# Side-chain swaps in a minibinder against a stress-response A/B barrel protein

The target was the stress-response A/B barrel domain-containing protein.

Target sequence: MKALITLTAFLLLMTTAPAADAPYRHVVFFKFKDSASPEQVQSIEKAFIELAKKVETVKSFEWGTNVSPENMNDGFTHCFFVTFADKAGLETYLPHPAHSEFVSKLKPVLDKACVLDYTAR

Starting binder sequence: DDEYEFIPYGDNYGVAVRRKNDRLVYGWYHKVEDDDDDEPTYYVFFYDDGKFDSDDAKYTLDEAEELIDDFINQ

The predicted pose of the binder on its target:
Amino acid sequence: MKALITLTAFLLLMTTAPAADAPYRHVVFFKFKDSASPEQVQSIEKAFIELAKKVETVKSFEWGTNVSPENMNDGFTHCFFVTFADKAGLETYLPHPAHSEFVSKLKPVLDKACVLDYTAR
Amino acid sequence: DDEYEFIPYGDNYGVAVRRKNDRLVYGWYHKVEDDDDDEPTYYVFFYDDGKFDSDDAKYTLDEAEELIDDFINQ
């Protein structure tokens, strides 16, 4: 049996990359299945808000739903804008148990995700 | 430096991490929450150098662990 170490403690021991000067952005757009009820969509909104609170590397979080009049959103309705100090913050977030739990709730109601990750310029 | 660790976290979650110099490779699983309970099933996830991957298939725990082990040891 391997030694029991919390994921957070293990990840801190394995990363040595210096912090970047500019924020690292994780921008997520969701298109929900036609079969997803308003209650199911609201549950995902709440779950993402809670996910952002649970992962210590999230520096800021905002989200919203499309109100653009140009009809160029291709069925994507939601944007979740997550900021980390650097790429290491994302690398802690992705395998975090809270993120995995969120994704398991998301999969049954999600049609498509579009994700842009970038370092702010 | 090439390091490997597998960390189970109760019945719901487990993660394998391998570090090759400054590159981290992850494989992990999470129990399907709405599963109808004859046997627990799991989603499986992979990350390597900016490439995140998962599918919608559900695996037994043994299958999830084998997939992750194969991925992390590539």

All structures and binding outcomes described here were computed, not measured.

## 1. K31Y+Y43Q

In the starting binder, the first template, K31 grazed target S104, while Y43 lay against target S104 and K107. The candidate underperformed in silico and was dropped. It could not be placed reliably on the target, perhaps because glutamine lacked a ring to support the lysine's hydrocarbon stem, although neither swap was tested alone.

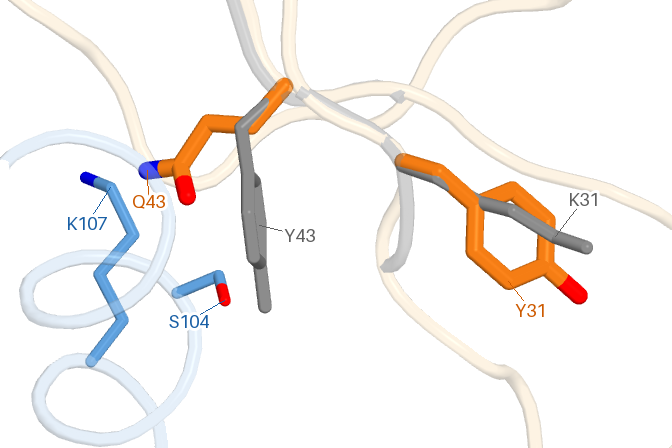
Binder swaps Y43Q and K31Y overlaid on the template's pose near target S104 and K107, with old side chains gray, new ones orange and target residues blue. Only one of the repeated predictions is pictured each time, with dashes for its possible hydrogen bonds; the description keeps to bonds found in a majority of the models.

## 2. Y26F+W28F

Binder Y26 hydrogen-bonded to the target's E91 backbone and touched its P95, while binder W28 covered target L94 and P95. The pair was expected to enhance affinity, and this candidate became the template.

The pose shifted, bringing F26 onto target L94 and P95, and F28 onto target P95, S100 and V103. Target E91 lost contact with binder Y47 but gained a salt bridge to binder R19. The smaller, wholly nonpolar rings probably fitted this largely hydrophobic patch better.

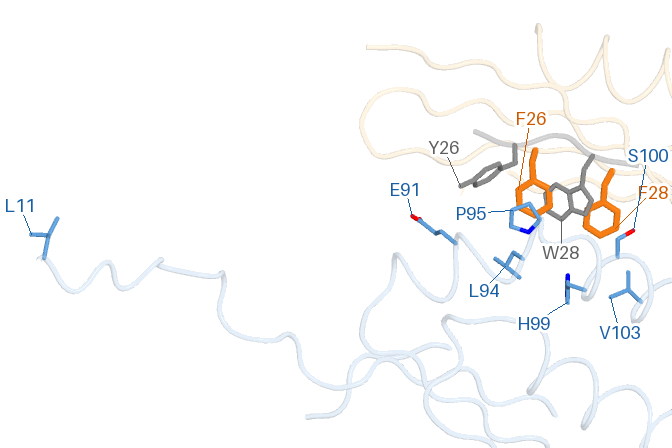
Binder swaps W28F and Y26F beside target E91, L94, P95, S100 and V103.

## 3. H30R+F52L+S54A

Binder H30 rested on target S100, E101 and S104, binder F52 met target H99, and binder S54 hydrogen-bonded to target K107. These swaps were expected to reduce affinity sharply, so the template stayed. No dependable pose emerged. Alanine could not supply serine's hydroxyl, and arginine may have been too long to lie against the target helix.

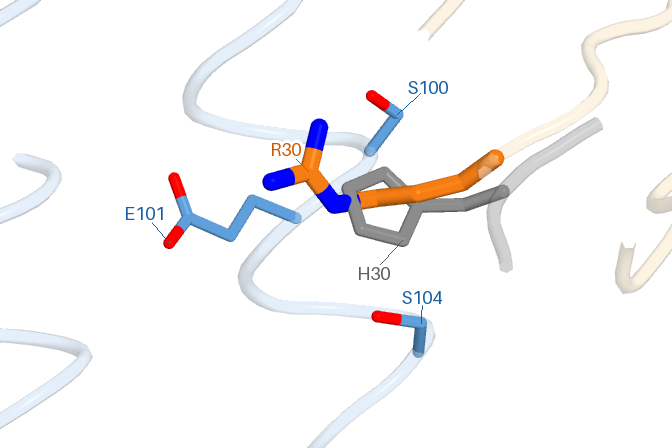
Binder swap H30R near target S100, E101 and S104.

## 4. F26Y+P40E+F45Y

Binder F26 contacted target L94 and P95, binder F45 contacted target V103 and K107, and the binder's loop residue P40 had no lasting partner. The candidate underperformed badly in silico and was discarded without a credible pose. Burying the added hydroxyls against nonpolar surfaces may have been costly, though tyrosine at position 26 had been compatible with the starting pose.

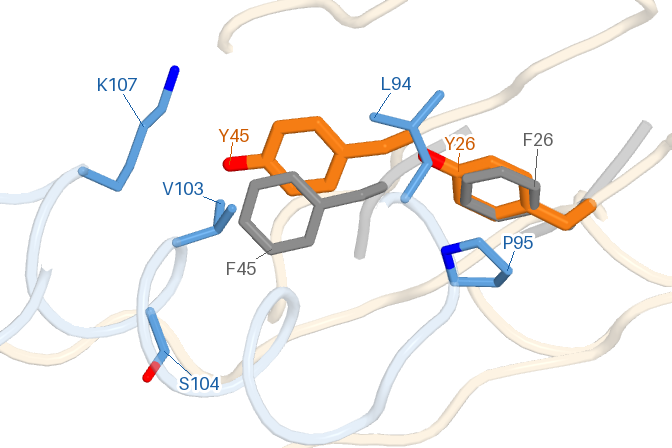
Binder swaps F45Y and F26Y with target L94, P95, V103 and K107.

## 5. D22G+F26Y+F28W+K58E

Binder F26 and F28 together covered target L94, P95, S100 and V103. In the binder's loops, D22 brushed target E91 and K58 made no steady contact. The combination was expected to reduce affinity and was not kept.

The restored rings resumed their original contacts. Target E91 regained its hydrogen bond with binder Y47, but lost the salt bridge to binder R19 and lay near the like-charged binder D49. Binder S54 also lost its bond to target K107. This reversal supported a preference for the phenylalanine pair, although the loop swaps may have contributed.

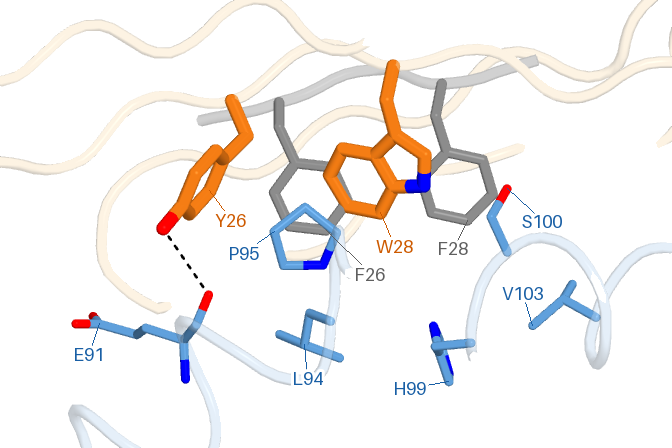
Binder swaps F28W and F26Y beside target E91, L94, P95, S100 and V103.

## 6. F28E+H30Q

Binder F28 sat against target P95, S100 and V103, and binder H30 against target S100, E101 and S104. In silico, the candidate underperformed by a wide margin, leaving the template unchanged. Its placement was uncertain. A plausible cause was glutamate's charge on a nonpolar patch, with the loss of the histidine ring possibly adding to the cost.

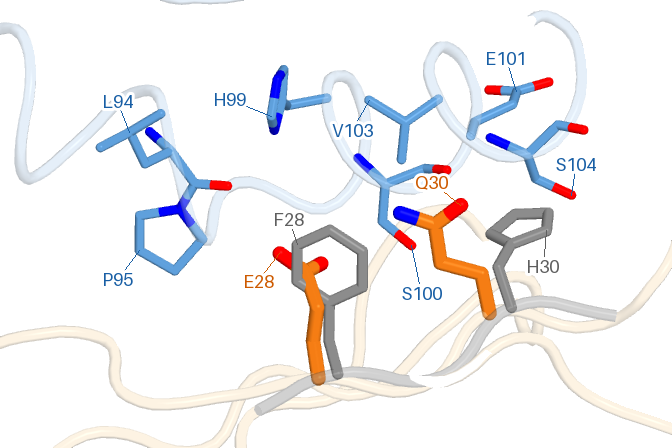
Binder swaps F28E and H30Q overlaid on the template's pose near target P95, S100, E101, V103 and S104.

## 7. Y9W+V15F+R19K+H30S

Binder Y9 touched target P97, binder V15 grazed target P95, binder R19 paired with target E91, and binder H30 lay along target S100, E101 and S104. Expected to reduce affinity greatly, the set was rejected. No reliable complex was obtained. The larger rings may have crowded the target's prolines, while serine offered less packing surface than histidine.

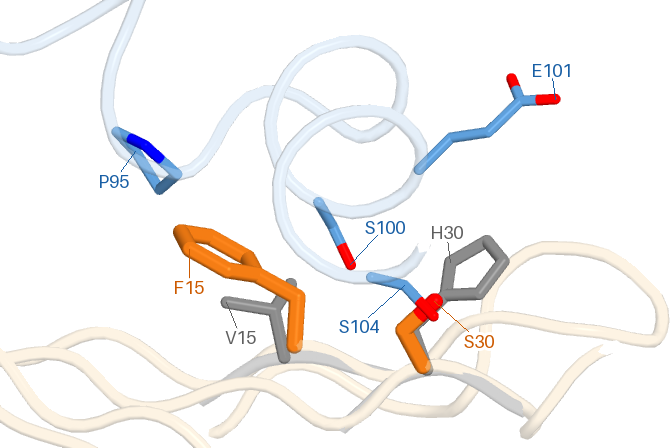
Binder swaps H30S and V15F overlaid on the template's pose near target P95, S100, E101 and S104.

## 8. P8N+V15I+F52L

Binder P8 had no steady partner, V15 only just reached target P95, and F52 leaned on target H99. This candidate outperformed the template in silico and replaced it.

Binder I15 now packed against target P95 and binder L52 against target V103, while N8 remained free. Binder F45 also reached target S104, and binder Y13 lost its hydrogen bond to the target's P95 backbone. Closer aliphatic packing was the likely benefit.

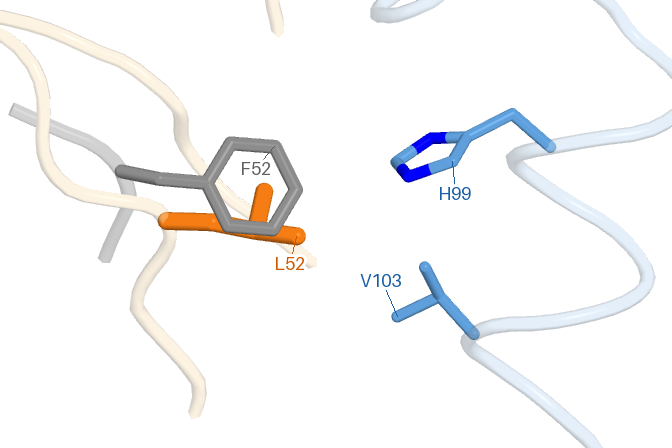
Binder swap F52L with target H99 and V103.

## 9. V17R+L24F+Y43I

Binder V17 skimmed target P95, binder L24 touched target E91, and binder Y43 supported target K107. The candidate underperformed severely in silico and was set aside. Its pose was unresolved. Bulkier residues may have crowded the region around target P95, and isoleucine may have suited the lysine less well than tyrosine did.

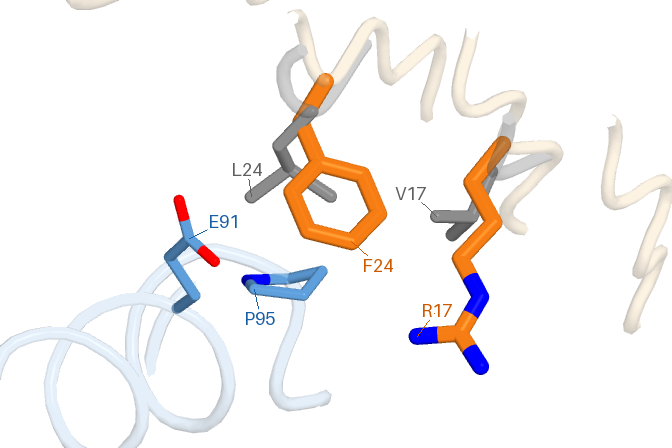
Binder swaps L24F and V17R overlaid on the template's pose near target E91 and P95.

## 10. L24G+F45T

Binder L24 met target E91, and binder F45 spanned target V103, S104 and K107. Together, the swaps were expected to reduce affinity substantially, and the template stood. No convincing pose remained, probably because both removed hydrophobic surface. Glycine may also have loosened its strand.

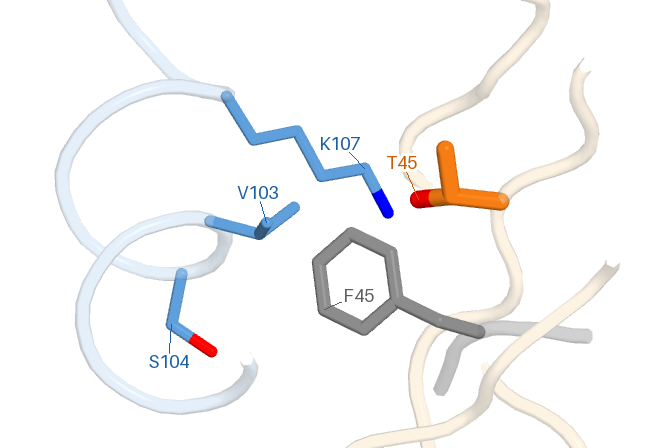
Binder swap F45T beside target V103, S104 and K107.

## 11. F26R+K31R+D55I

Binder F26 covered target L94 and P95, binder K31 brushed target S104, and the backbone of binder D55 hydrogen-bonded to target K107. The template far outperformed this candidate in silico and was retained. New contacts could not be assigned, but a charged arginine facing leucine and proline seemed the likeliest liability.

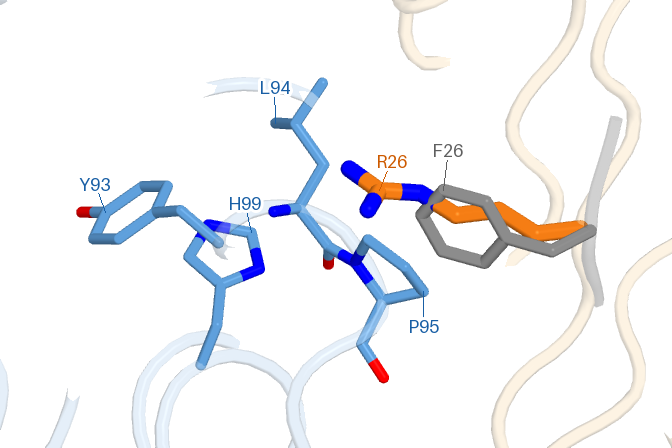
Binder swap F26R overlaid on the template's pose near target Y93, L94, P95 and H99.

## 12. Y13L+G27A+D49R+K58E

Of these binder residues, only Y13 steadily touched the target, at its P97 and S100. The swaps were expected to enhance affinity, and all entered the template.

L13 kept those contacts, and the other new residues made no lasting ones. Binder Y9 and I15 settled on target P97, while binder V17 replaced I15 on target P95. Binder H30 lost a hydrogen bond to target S104, and binder D56 its salt bridge to target K107. Better enclosure of the prolines may have outweighed these losses, and alanine may have steadied its strand, but no swap was isolated.

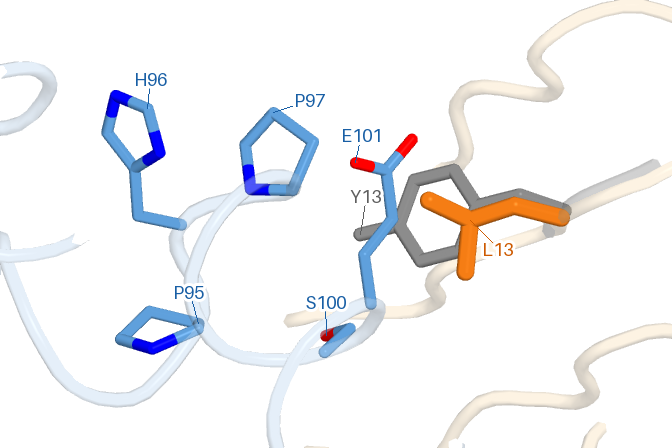
Binder swap Y13L near target P95, P97 and S100.

## 13. I15A+F45L+D55G

Binder I15 touched target P97, binder F45 lay across target V103, S104 and K107, and binder D55 bonded to that lysine through its backbone. The candidate underperformed heavily in silico and went no further. It lacked a trustworthy pose. Smaller side chains probably left gaps, and glycine may have made the lysine-binding loop too mobile.

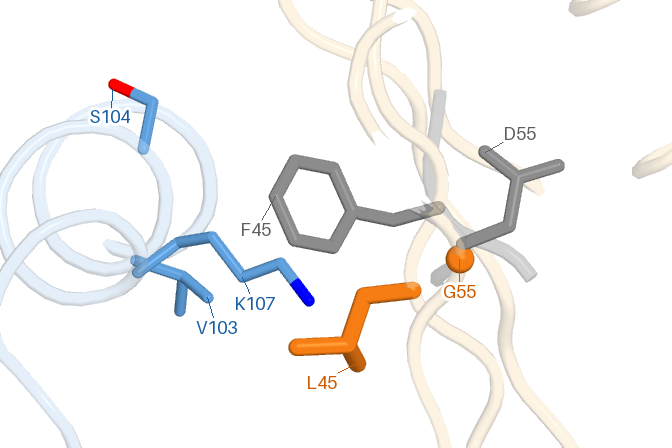
Binder swaps F45L and D55G with target V103, S104 and K107.

## 14. I15T+F28R+Y43F

Binder I15 contacted target P97, binder F28 target S100 and V103, and binder Y43 target K107. This set was expected to reduce affinity steeply and was not adopted. Modelling gave no firm placement. Polar groups at the hydrophobic positions 15 and 28 were plausible causes, though the tyrosine hydroxyl might also have mattered.

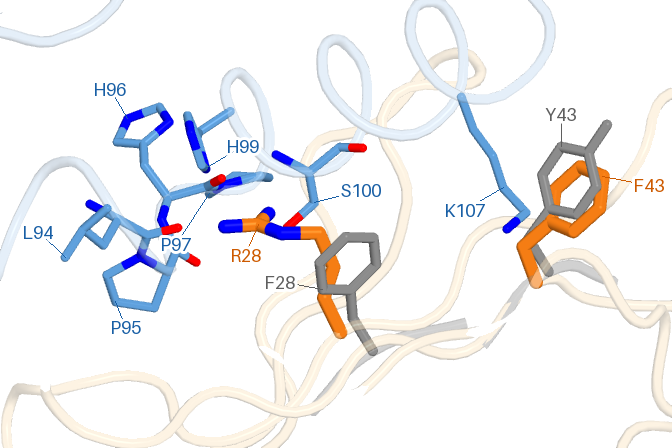
Binder swaps F28R and Y43F overlaid on the template's pose near target P95, P97, S100 and K107.

## 15. I15K+F26I+F28L

Binder I15, F26 and F28 jointly covered target L94, P95, P97, S100 and V103. The template held, as the candidate greatly underperformed it in silico. No pose could be trusted. Lysine may have been poorly accommodated beside proline, and aliphatic side chains may not have reproduced the rings' broad faces.

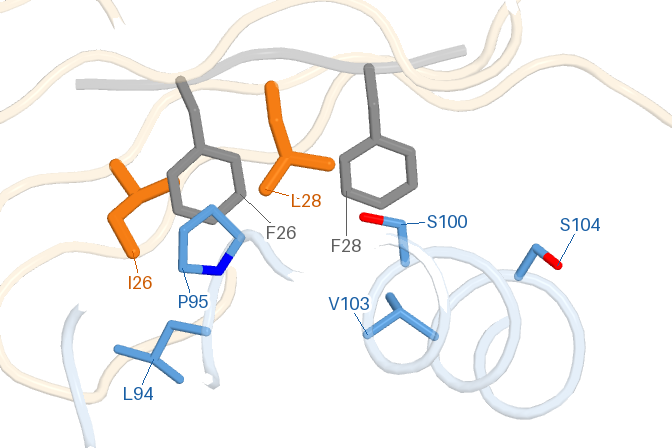
Binder swaps F28L and F26I beside target L94, P95, S100 and V103.

## 16. N21K+D35S

Neither N21 nor D35, both in binder loops, contacted the target consistently. The pair was expected to reduce affinity markedly and was left out.

The new residues likewise had no steady partners. Elsewhere, binder I15 and V17 left the target's prolines, and binder R19 lost its salt bridge to target E91. Binder R18, H30 and D56 gained interactions with target P95, E101 and K107, respectively. The contacts did not explain how these loop swaps produced such changes.

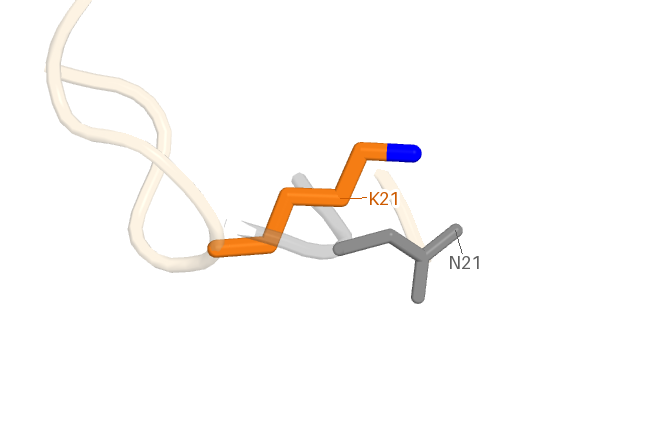
Binder swap N21K, with no target residue close enough to be drawn.

## The resulting interface

Candidate 12 was the best overall and far outperformed the starting design in silico, with a confidently predicted interface. It carried P8N+Y13L+V15I+Y26F+G27A+W28F+D49R+F52L+K58E.

Final binder sequence: DDEYEFINYGDNLGIAVRRKNDRLVFAFYHKVEDDDDDEPTYYVFFYDRGKLDSDDAEYTLDEAEELIDDFINQ

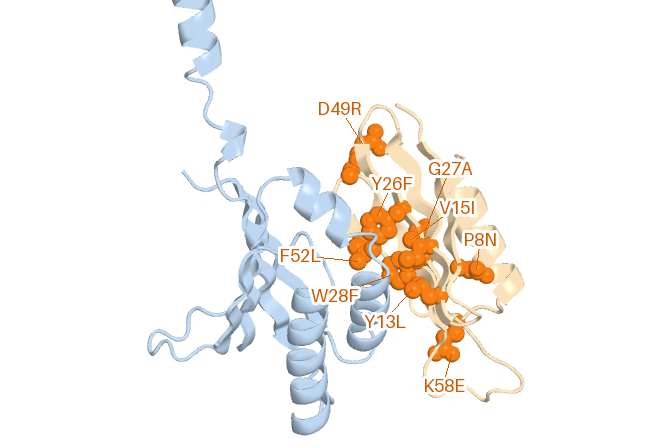
The final complex, with the target pale blue, the binder pale orange and side chains that differ from the start as orange spheres.

The predictions favored a largely nonpolar sheet laid across the target from E91 to K107. At its center, binder positions 26, 28 and 45 did best with phenylalanine, covering target L94, P95, S100, V103, S104 and K107. Medium aliphatic residues at binder positions 13, 15, 17, 24 and 52, together with Y9, completed the packing around the target's prolines, L94 and V103. At the edges, binder R19 paired with target E91, binder H30 rested on target E101 and S104, and binder Y43, S54 and the D55 backbone held target K107.

Because swaps always came in groups, preferences at single positions remained inferences. The predictions disfavored candidates that added charge or hydroxyls to the hydrophobic center, shrank its phenylalanines, or replaced binder H30 or Y43, and even loops without target contacts could not be assumed free to vary.